A phenylalanine on one of the target's helices sits in the site this nanobody (VHH) is modelled to cover, with several binder side chains gathered around it. The target is a LuxR family transcriptional regulator from an unclassified Streptomyces. Every structure and every effect on binding described here is computed, not measured.

Target sequence: MCEAATEGRLRAPGDPDGIPLLTGRERQTLFLVGTGAGNRLIARRLGISERTVRAHLSNAVRKIGVRSRAEAAVFAFAYLDLVDIPAAAEPR

Starting nanobody, numbered sequentially along the chain: QLQLVESGGGLVQAGGSMRLSCAASRNSEIYIMGWHRQAPGKQRELVAKILGGLILYADSVKGRFTISRDNTKNTVYLQMNSLKVEDTAVYYCAALLRGEPVYYWGQGTQVTVSS

A model of the two together, with the target as the first chain:
């Protein structure tokens, strides 16, 4: 469980200096983890295999210095912003 | 689709307070709600966002602004205290559905802080 902060004092795991190291797909994958999506949904949304999602997530977590999907989700909530994602989402 | 309606903006003197509200149309999949703002000639920036018990504020508003959410009404609030002239902006409500890579945005409400 991600229990980072209450009352606006978020202390998320990981190193935000790793964000510039993310590829576009790694950033999209990490962002979607932060929205509560499972790998199957992420794969469907990005048009890739679940194996590829796991690879992107594995690479992303290494770059941002977290050790679990739960920590990755909290990191994404704390540090990623949709307006900064270079690949615009497809219309649904 | 999801629609967001902001209310509560207007003119206020520096040092004053104002409360913004944003009501979402019906949608049970709303995961994150928040507020962004855009001053003339500047890029839109995050002000605050909330996911359950997790809250994040921009450094520029910490200690002055408070975000809260009423999940039973799909409504998010922003209490703004100790307002400064640099807080002048159009404030946009934002919502993120579970598994969606993009935010839904309101039309914005103007907040003007006069000295």
């Amino acid at each position: 469980m991600c229990e980072a902060a209450t009352e606006g004092r978020l202390r998320a795991p990981g190193d935000p200096d790793g964000i510039p190291l993310l590829t576009g797909r790694e950033r999209q994958t990490l962002f979607l983890v932060g929205t509560g999506a499972g790998n199957r949904l992420i794969a469907r949304r990005l048009g890739i295999s679940e194996r590829t999602v796991r690879a992107h997530l594995s690479n992303a977590v290494r770059k941002i210095g977290v050790r679990s999907r739960a920590e990755a989700a909290v990191f994404a909530f704390a540090y990623l912003d949709l307006v900064d994602i270079p690949a615009a989402a497809e219309p649904r | 689709q999801l629609q967001l309606v902001e209310s509560g903006g207007g003119l206020v003197q520096a040092g004053g307070s104002m409360r913004l509200s944003c009501a979402a149309s019906r949608n049970s999949e709303i995961y994150i709600m928040g507020w962004h703002r855009q001053a003339p000639g500047k890029q839109r920036e995050l002000v605050a966002k909330i996911l359950g018990g997790l809250i994040l504020y921009a450094d520029s508003v910490k200690g002055r602004f408070t975000i809260s959410r009423d999940n039973t009404k799909n409504t998010v609030y922003l209490q703004m205290n100790s307002l400064k002239v640099e807080d002048t902006a159009v404030y946009y409500c934002a919502a993120l559905l579970r598994g969606e890579p993009v935010y839904y945005w309101g039309q914005g409400t103007q907040v003007t802080v006069s000295s």

The starting nanobody is the first incumbent, the best design so far, on which swaps are made and against which they are judged. The first design combines Gly99Ile and Glu100Met in CDR3 and is predicted to weaken binding. The Gly99 backbone hydrogen-bonds to target Thr35 and Arg45, whereas Glu100 only grazes the target. The variant cannot be placed reliably; a branched side chain may obstruct that close backbone approach, but the two swaps are not separated.

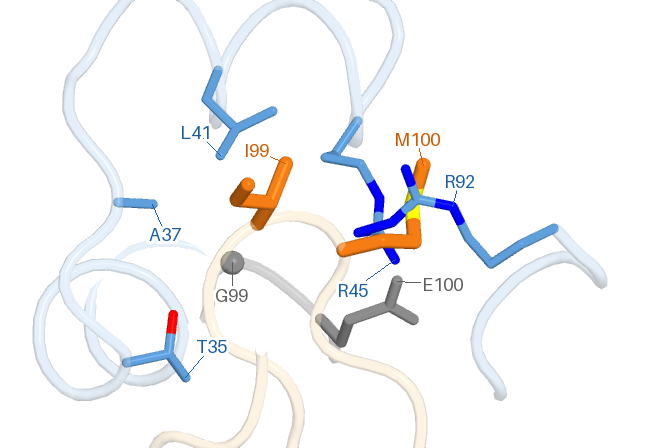
Gly99Ile and Glu100Met overlaid on the earlier pose near target Thr35 and Arg45, with old side chains gray, new ones orange and target residues blue. The close-ups each come from a single predicted structure, whose polar contacts are dashed; the discussion ignores those that don't recur across predictions.

Glu29Asn in CDR1 with Pro101Phe in CDR3 is predicted to strengthen binding, and both swaps carry forward. Position 29 has no lasting contact before or after. Pro101 rests against target Leu32 and Arg45, while the phenylalanine reaches target Gln28, Phe31, Leu32 and Leu46. Fuller coverage of this largely nonpolar helical patch is the likely benefit, though a contribution from Asn29 cannot be excluded.

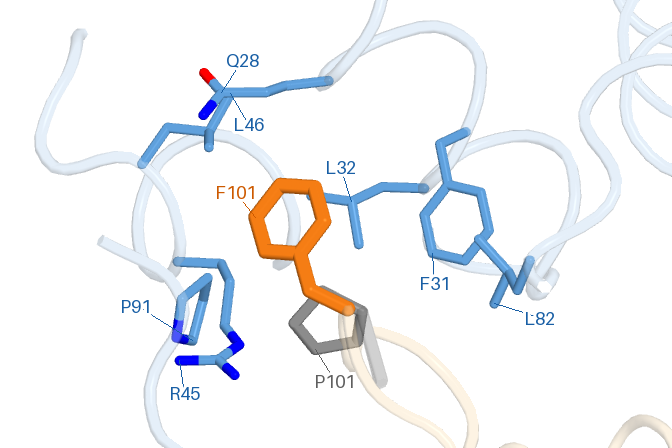
Pro101Phe among target Gln28, Phe31, Leu32 and Leu46.

A design with Tyr31Phe in CDR1 and Leu96Arg in CDR3 is predicted to bind far more weakly. In the incumbent, Tyr31 lies along target Gly34, Thr35 and Gly36, and Leu96 meets target Phe31 and Thr35. No dependable pose emerges. Burying a charge where leucine sat is a plausible cause, although the tyrosine hydroxyl is lost at the same time.

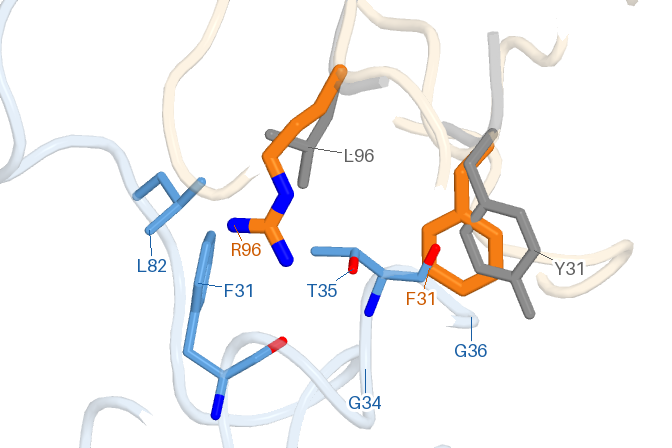
Binder swaps Tyr31Phe and Leu96Arg overlaid on the earlier pose beside target Phe31, Thr35 and Gly36.

Lys49Trp, in CDR2, is predicted to destabilize the complex severely. Lys49 lies against the site's helical phenylalanine, target Phe77, and hydrogen-bonds to its backbone. The variant's placement is uncertain, but a rigid indole probably cannot reproduce the reach of a flexible chain tipped with an amine.

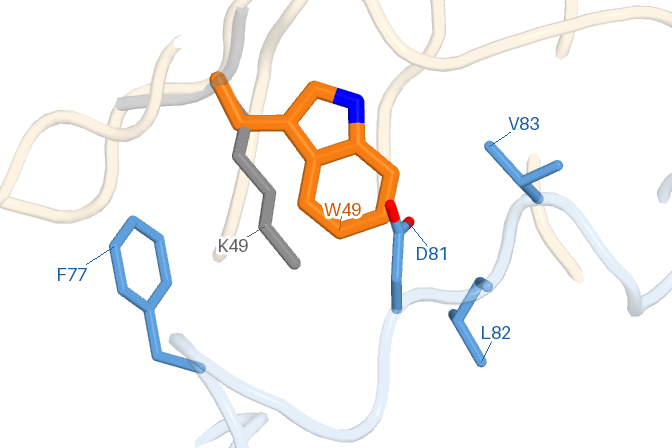
Lys49Trp superimposed on the earlier pose near target Phe77 and Asp81.

Pairing Lys49Thr with the CDR3 swap Tyr104Ile is predicted to diminish binding. Tyr104 makes no persistent contact, and the variant has no trustworthy pose. Threonine is probably too short to replace the lysine's bond to target Phe77, though an indirect effect of Ile104 remains possible.

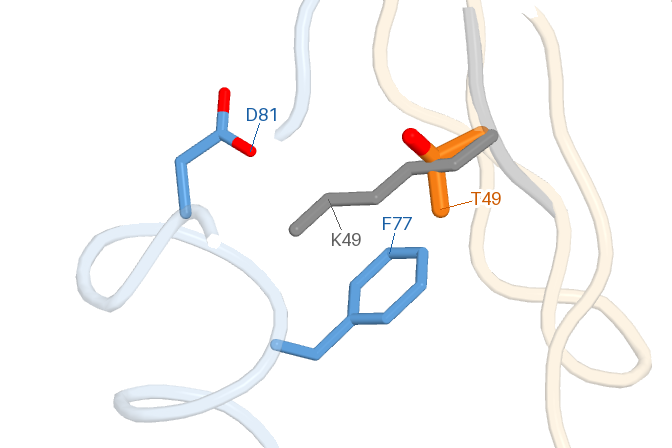
Lys49Thr overlaid on the earlier pose beside target Phe77 and Asp81.

With Lys49Tyr, the nanobody is predicted to bind much more weakly. Its position on the target is again unresolved. Tyrosine can donate a hydrogen bond, but its ring presumably cannot present the hydroxyl to the backbone of target Phe77 as lysine presents its amine.

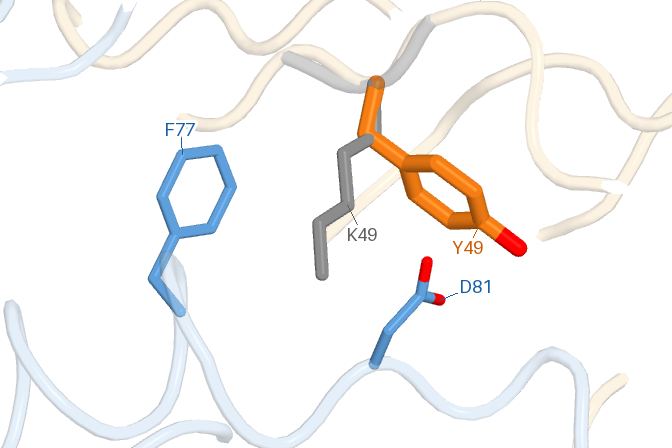
Lys49Tyr placed on the earlier pose with target Phe77 and Asp81.

Tyr103Arg, in CDR3, is predicted to boost binding and joins the incumbent. The tyrosine leans on target Leu82, whereas the arginine forms a salt bridge with neighboring Asp81. Pairing with this acidic loop residue appears to be worth more than the aromatic contact.

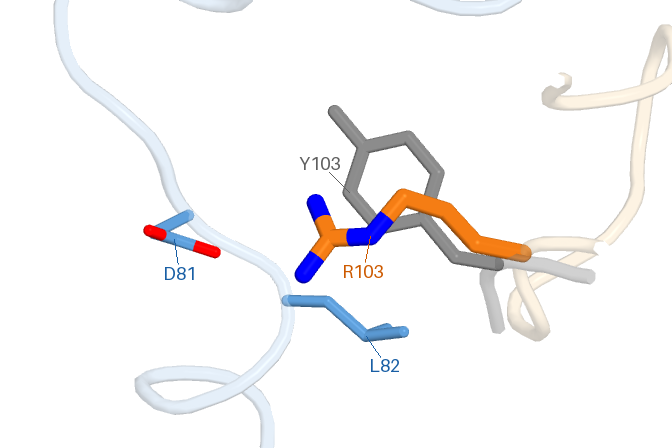
Tyr103Arg beside target Asp81 and Leu82.

The CDR2 swaps Leu54Phe and Tyr57Asp leave predicted binding essentially unchanged, so the incumbent stays. Phenylalanine touches the same target residues as leucine, Val74 and Phe77, suggesting that either hydrophobic side chain serves. Asp57 only brushes target Arg9, where Tyr57 had no regular contact.

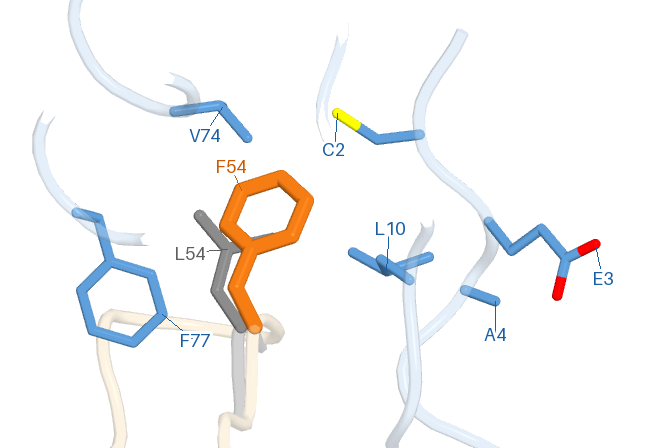
Leu54Phe near target Leu10, Val74 and Phe77.

Ile50Trp with Leu54Trp, also in CDR2, is predicted to weaken binding greatly. Ile50 scarcely reaches target Phe77, while Leu54 sits against both it and Val74. The variant yields no reliable pose. Two indoles may crowd the interface or distort the loop, and neither can be blamed alone.

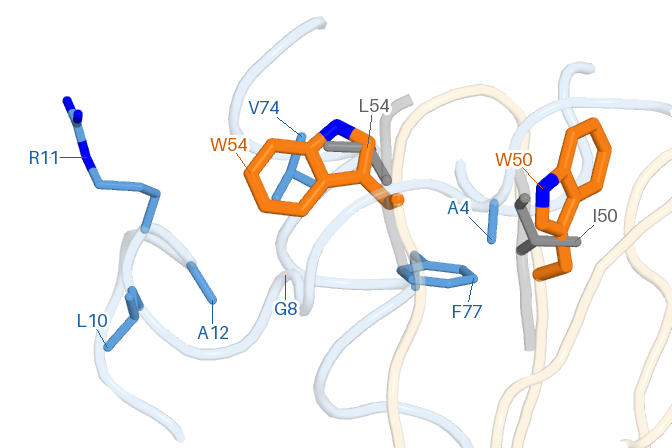
Ile50Trp and Leu54Trp with target Leu10, Val74 and Phe77.

Together, Gly99Ser and Phe101Arg are predicted to destabilize the complex sharply. These swaps alter both the CDR3 residue that bonds to target Thr35 and Arg45 and the ring covering target Gln28, Phe31, Leu32, Leu46 and Ile85. The new contacts cannot be assigned with confidence, but a charged group seems ill suited to that patch.

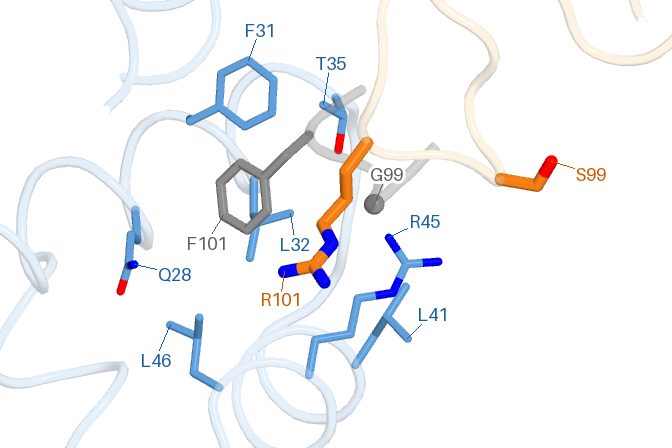
Gly99Ser and Phe101Arg near target Phe31, Leu32, Thr35 and Arg45.

The CDR1 swap Ile32Phe is predicted to diminish binding. Both side chains contact target Phe77, so the contacts do not explain the loss. The larger ring may simply fit less well.

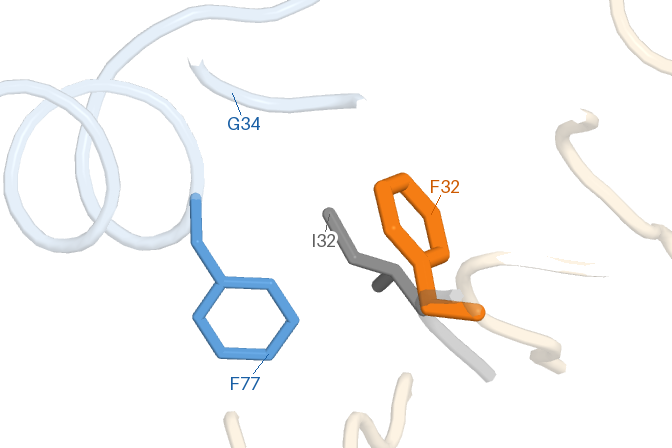
Ile32Phe beside target Gly34 and Phe77.

Gly99Ile alone is predicted to weaken binding substantially. The glycine's backbone bonds to target Thr35 and Arg45 give way to an arrangement too uncertain to read. This design isolates position 99 and suggests that the loop needs glycine's small size or conformational freedom there.

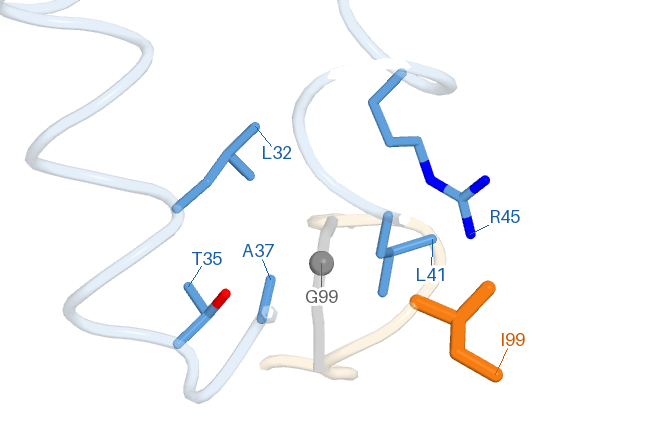
Gly99Ile superimposed on the earlier pose near target Thr35, Leu41 and Arg45.

A design carrying Gly99Ala and Phe101Thr is predicted to bind more weakly. It has no well-defined pose. Even a methyl group may disturb the backbone bonds at position 99, and threonine would cover less of the target's nonpolar patch than phenylalanine does; either or both could be responsible.

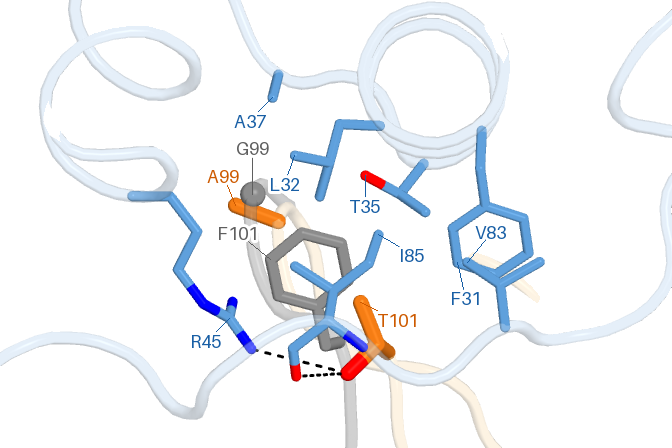
Gly99Ala and Phe101Thr with target Phe31, Leu32, Thr35 and Arg45.

Tyr31Gly, in CDR1, is predicted to stabilize the complex greatly, and this design becomes the incumbent. The tyrosine lies against target Thr35 and Gly36, while glycine hardly touches Thr35. The gains come elsewhere: binder Ile32 and Leu51 now meet target Thr35, and binder Leu56 meets target Leu10, although binder Arg98 loses its hydrogen bond to the backbone of target Gly36. Removing the ring seems to let the surrounding loops settle closer.

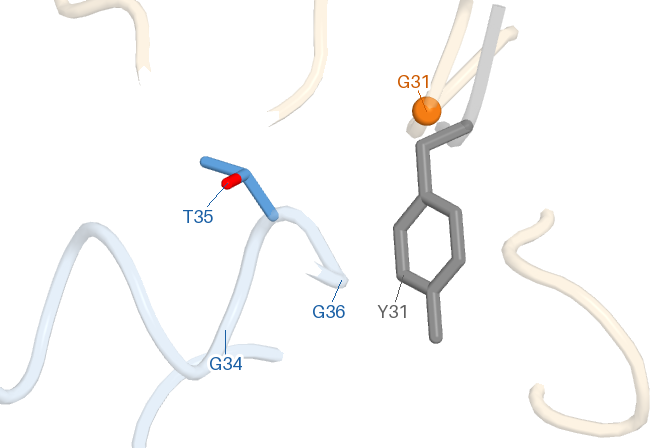
Tyr31Gly beside target Gly34, Thr35 and Gly36.

On its own, Phe101Arg is predicted to diminish binding steeply. The incumbent's ring spans target Gln28, Phe31, Leu32, Arg45, Leu46, Leu82 and Ile85, of which arginine retains only Phe31 and Leu32. Binder Gly99 also loses its backbone bond to target Arg45. Reduced hydrophobic coverage, perhaps with repulsion from that target arginine, probably accounts for the loss.

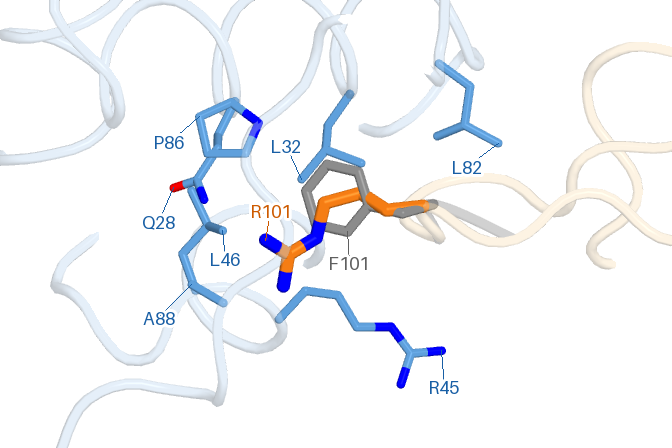
Phe101Arg among target Gln28, Leu32, Arg45 and Leu46.

With Lys49Leu, the design is predicted to bind far more weakly. Leucine still touches target Phe77, but its side chain cannot hydrogen-bond to the backbone. The pose shifts: binder Leu96 gains contact with Phe77, binder Leu51 and Leu54 lose it, and Leu51 also leaves target Thr35. The lysine's bond may therefore hold CDR2 in register, which fits every replacement tried here.

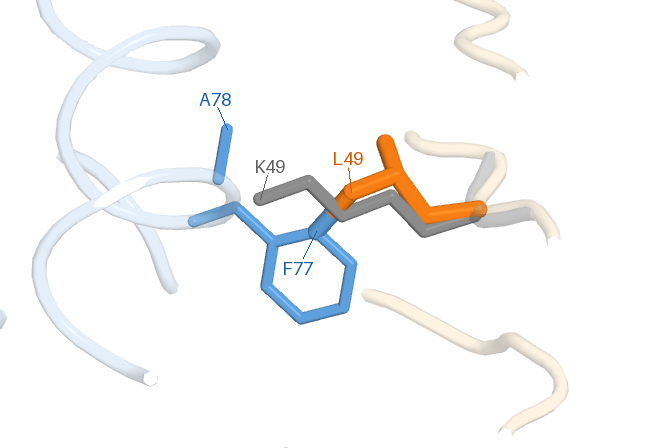
Lys49Leu near target Phe77 and Ala78, with the old binder overlaid on the new pose.

The best design overall carries Glu29Asn, Tyr31Gly, Pro101Phe and Tyr103Arg. It is predicted to bind far more tightly than the starting nanobody, and its interface is modelled with confidence.

Final sequence: QLQLVESGGGLVQAGGSMRLSCAASRNSNIGIMGWHRQAPGKQRELVAKILGGLILYADSVKGRFTISRDNTKNTVYLQMNSLKVEDTAVYYCAALLRGEFVRYWGQGTQVTVSS

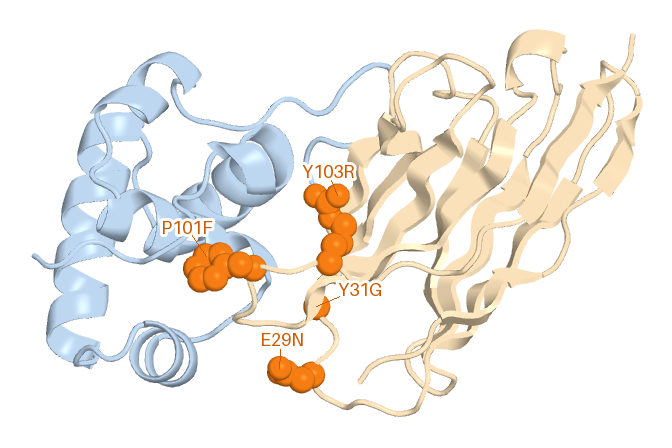
The whole final complex, with the target pale blue, the binder pale orange and side chains that differ from the start as orange spheres.

The predictions favor a binder that surrounds target Phe77 with aliphatic side chains, here Ile32, Leu51, Leu54 and Leu56, and bonds to its backbone through Lys49. Phenylalanine also appears acceptable at binder position 54. In CDR3 they favor leucine at 96 against target Phe31 and Thr35, glycine at 99 for backbone bonds to target Thr35 and Arg45, phenylalanine at 101 over the nonpolar patch, and arginine at 103 opposite target Asp81. At binder position 31, glycine is much preferred to tyrosine. They disfavor replacing Lys49, adding a side chain at 99, putting phenylalanine at 32 or placing arginine at 101. On the evidence of paired swaps only, they also argue against arginine at 96 and tryptophans at 50 and 54.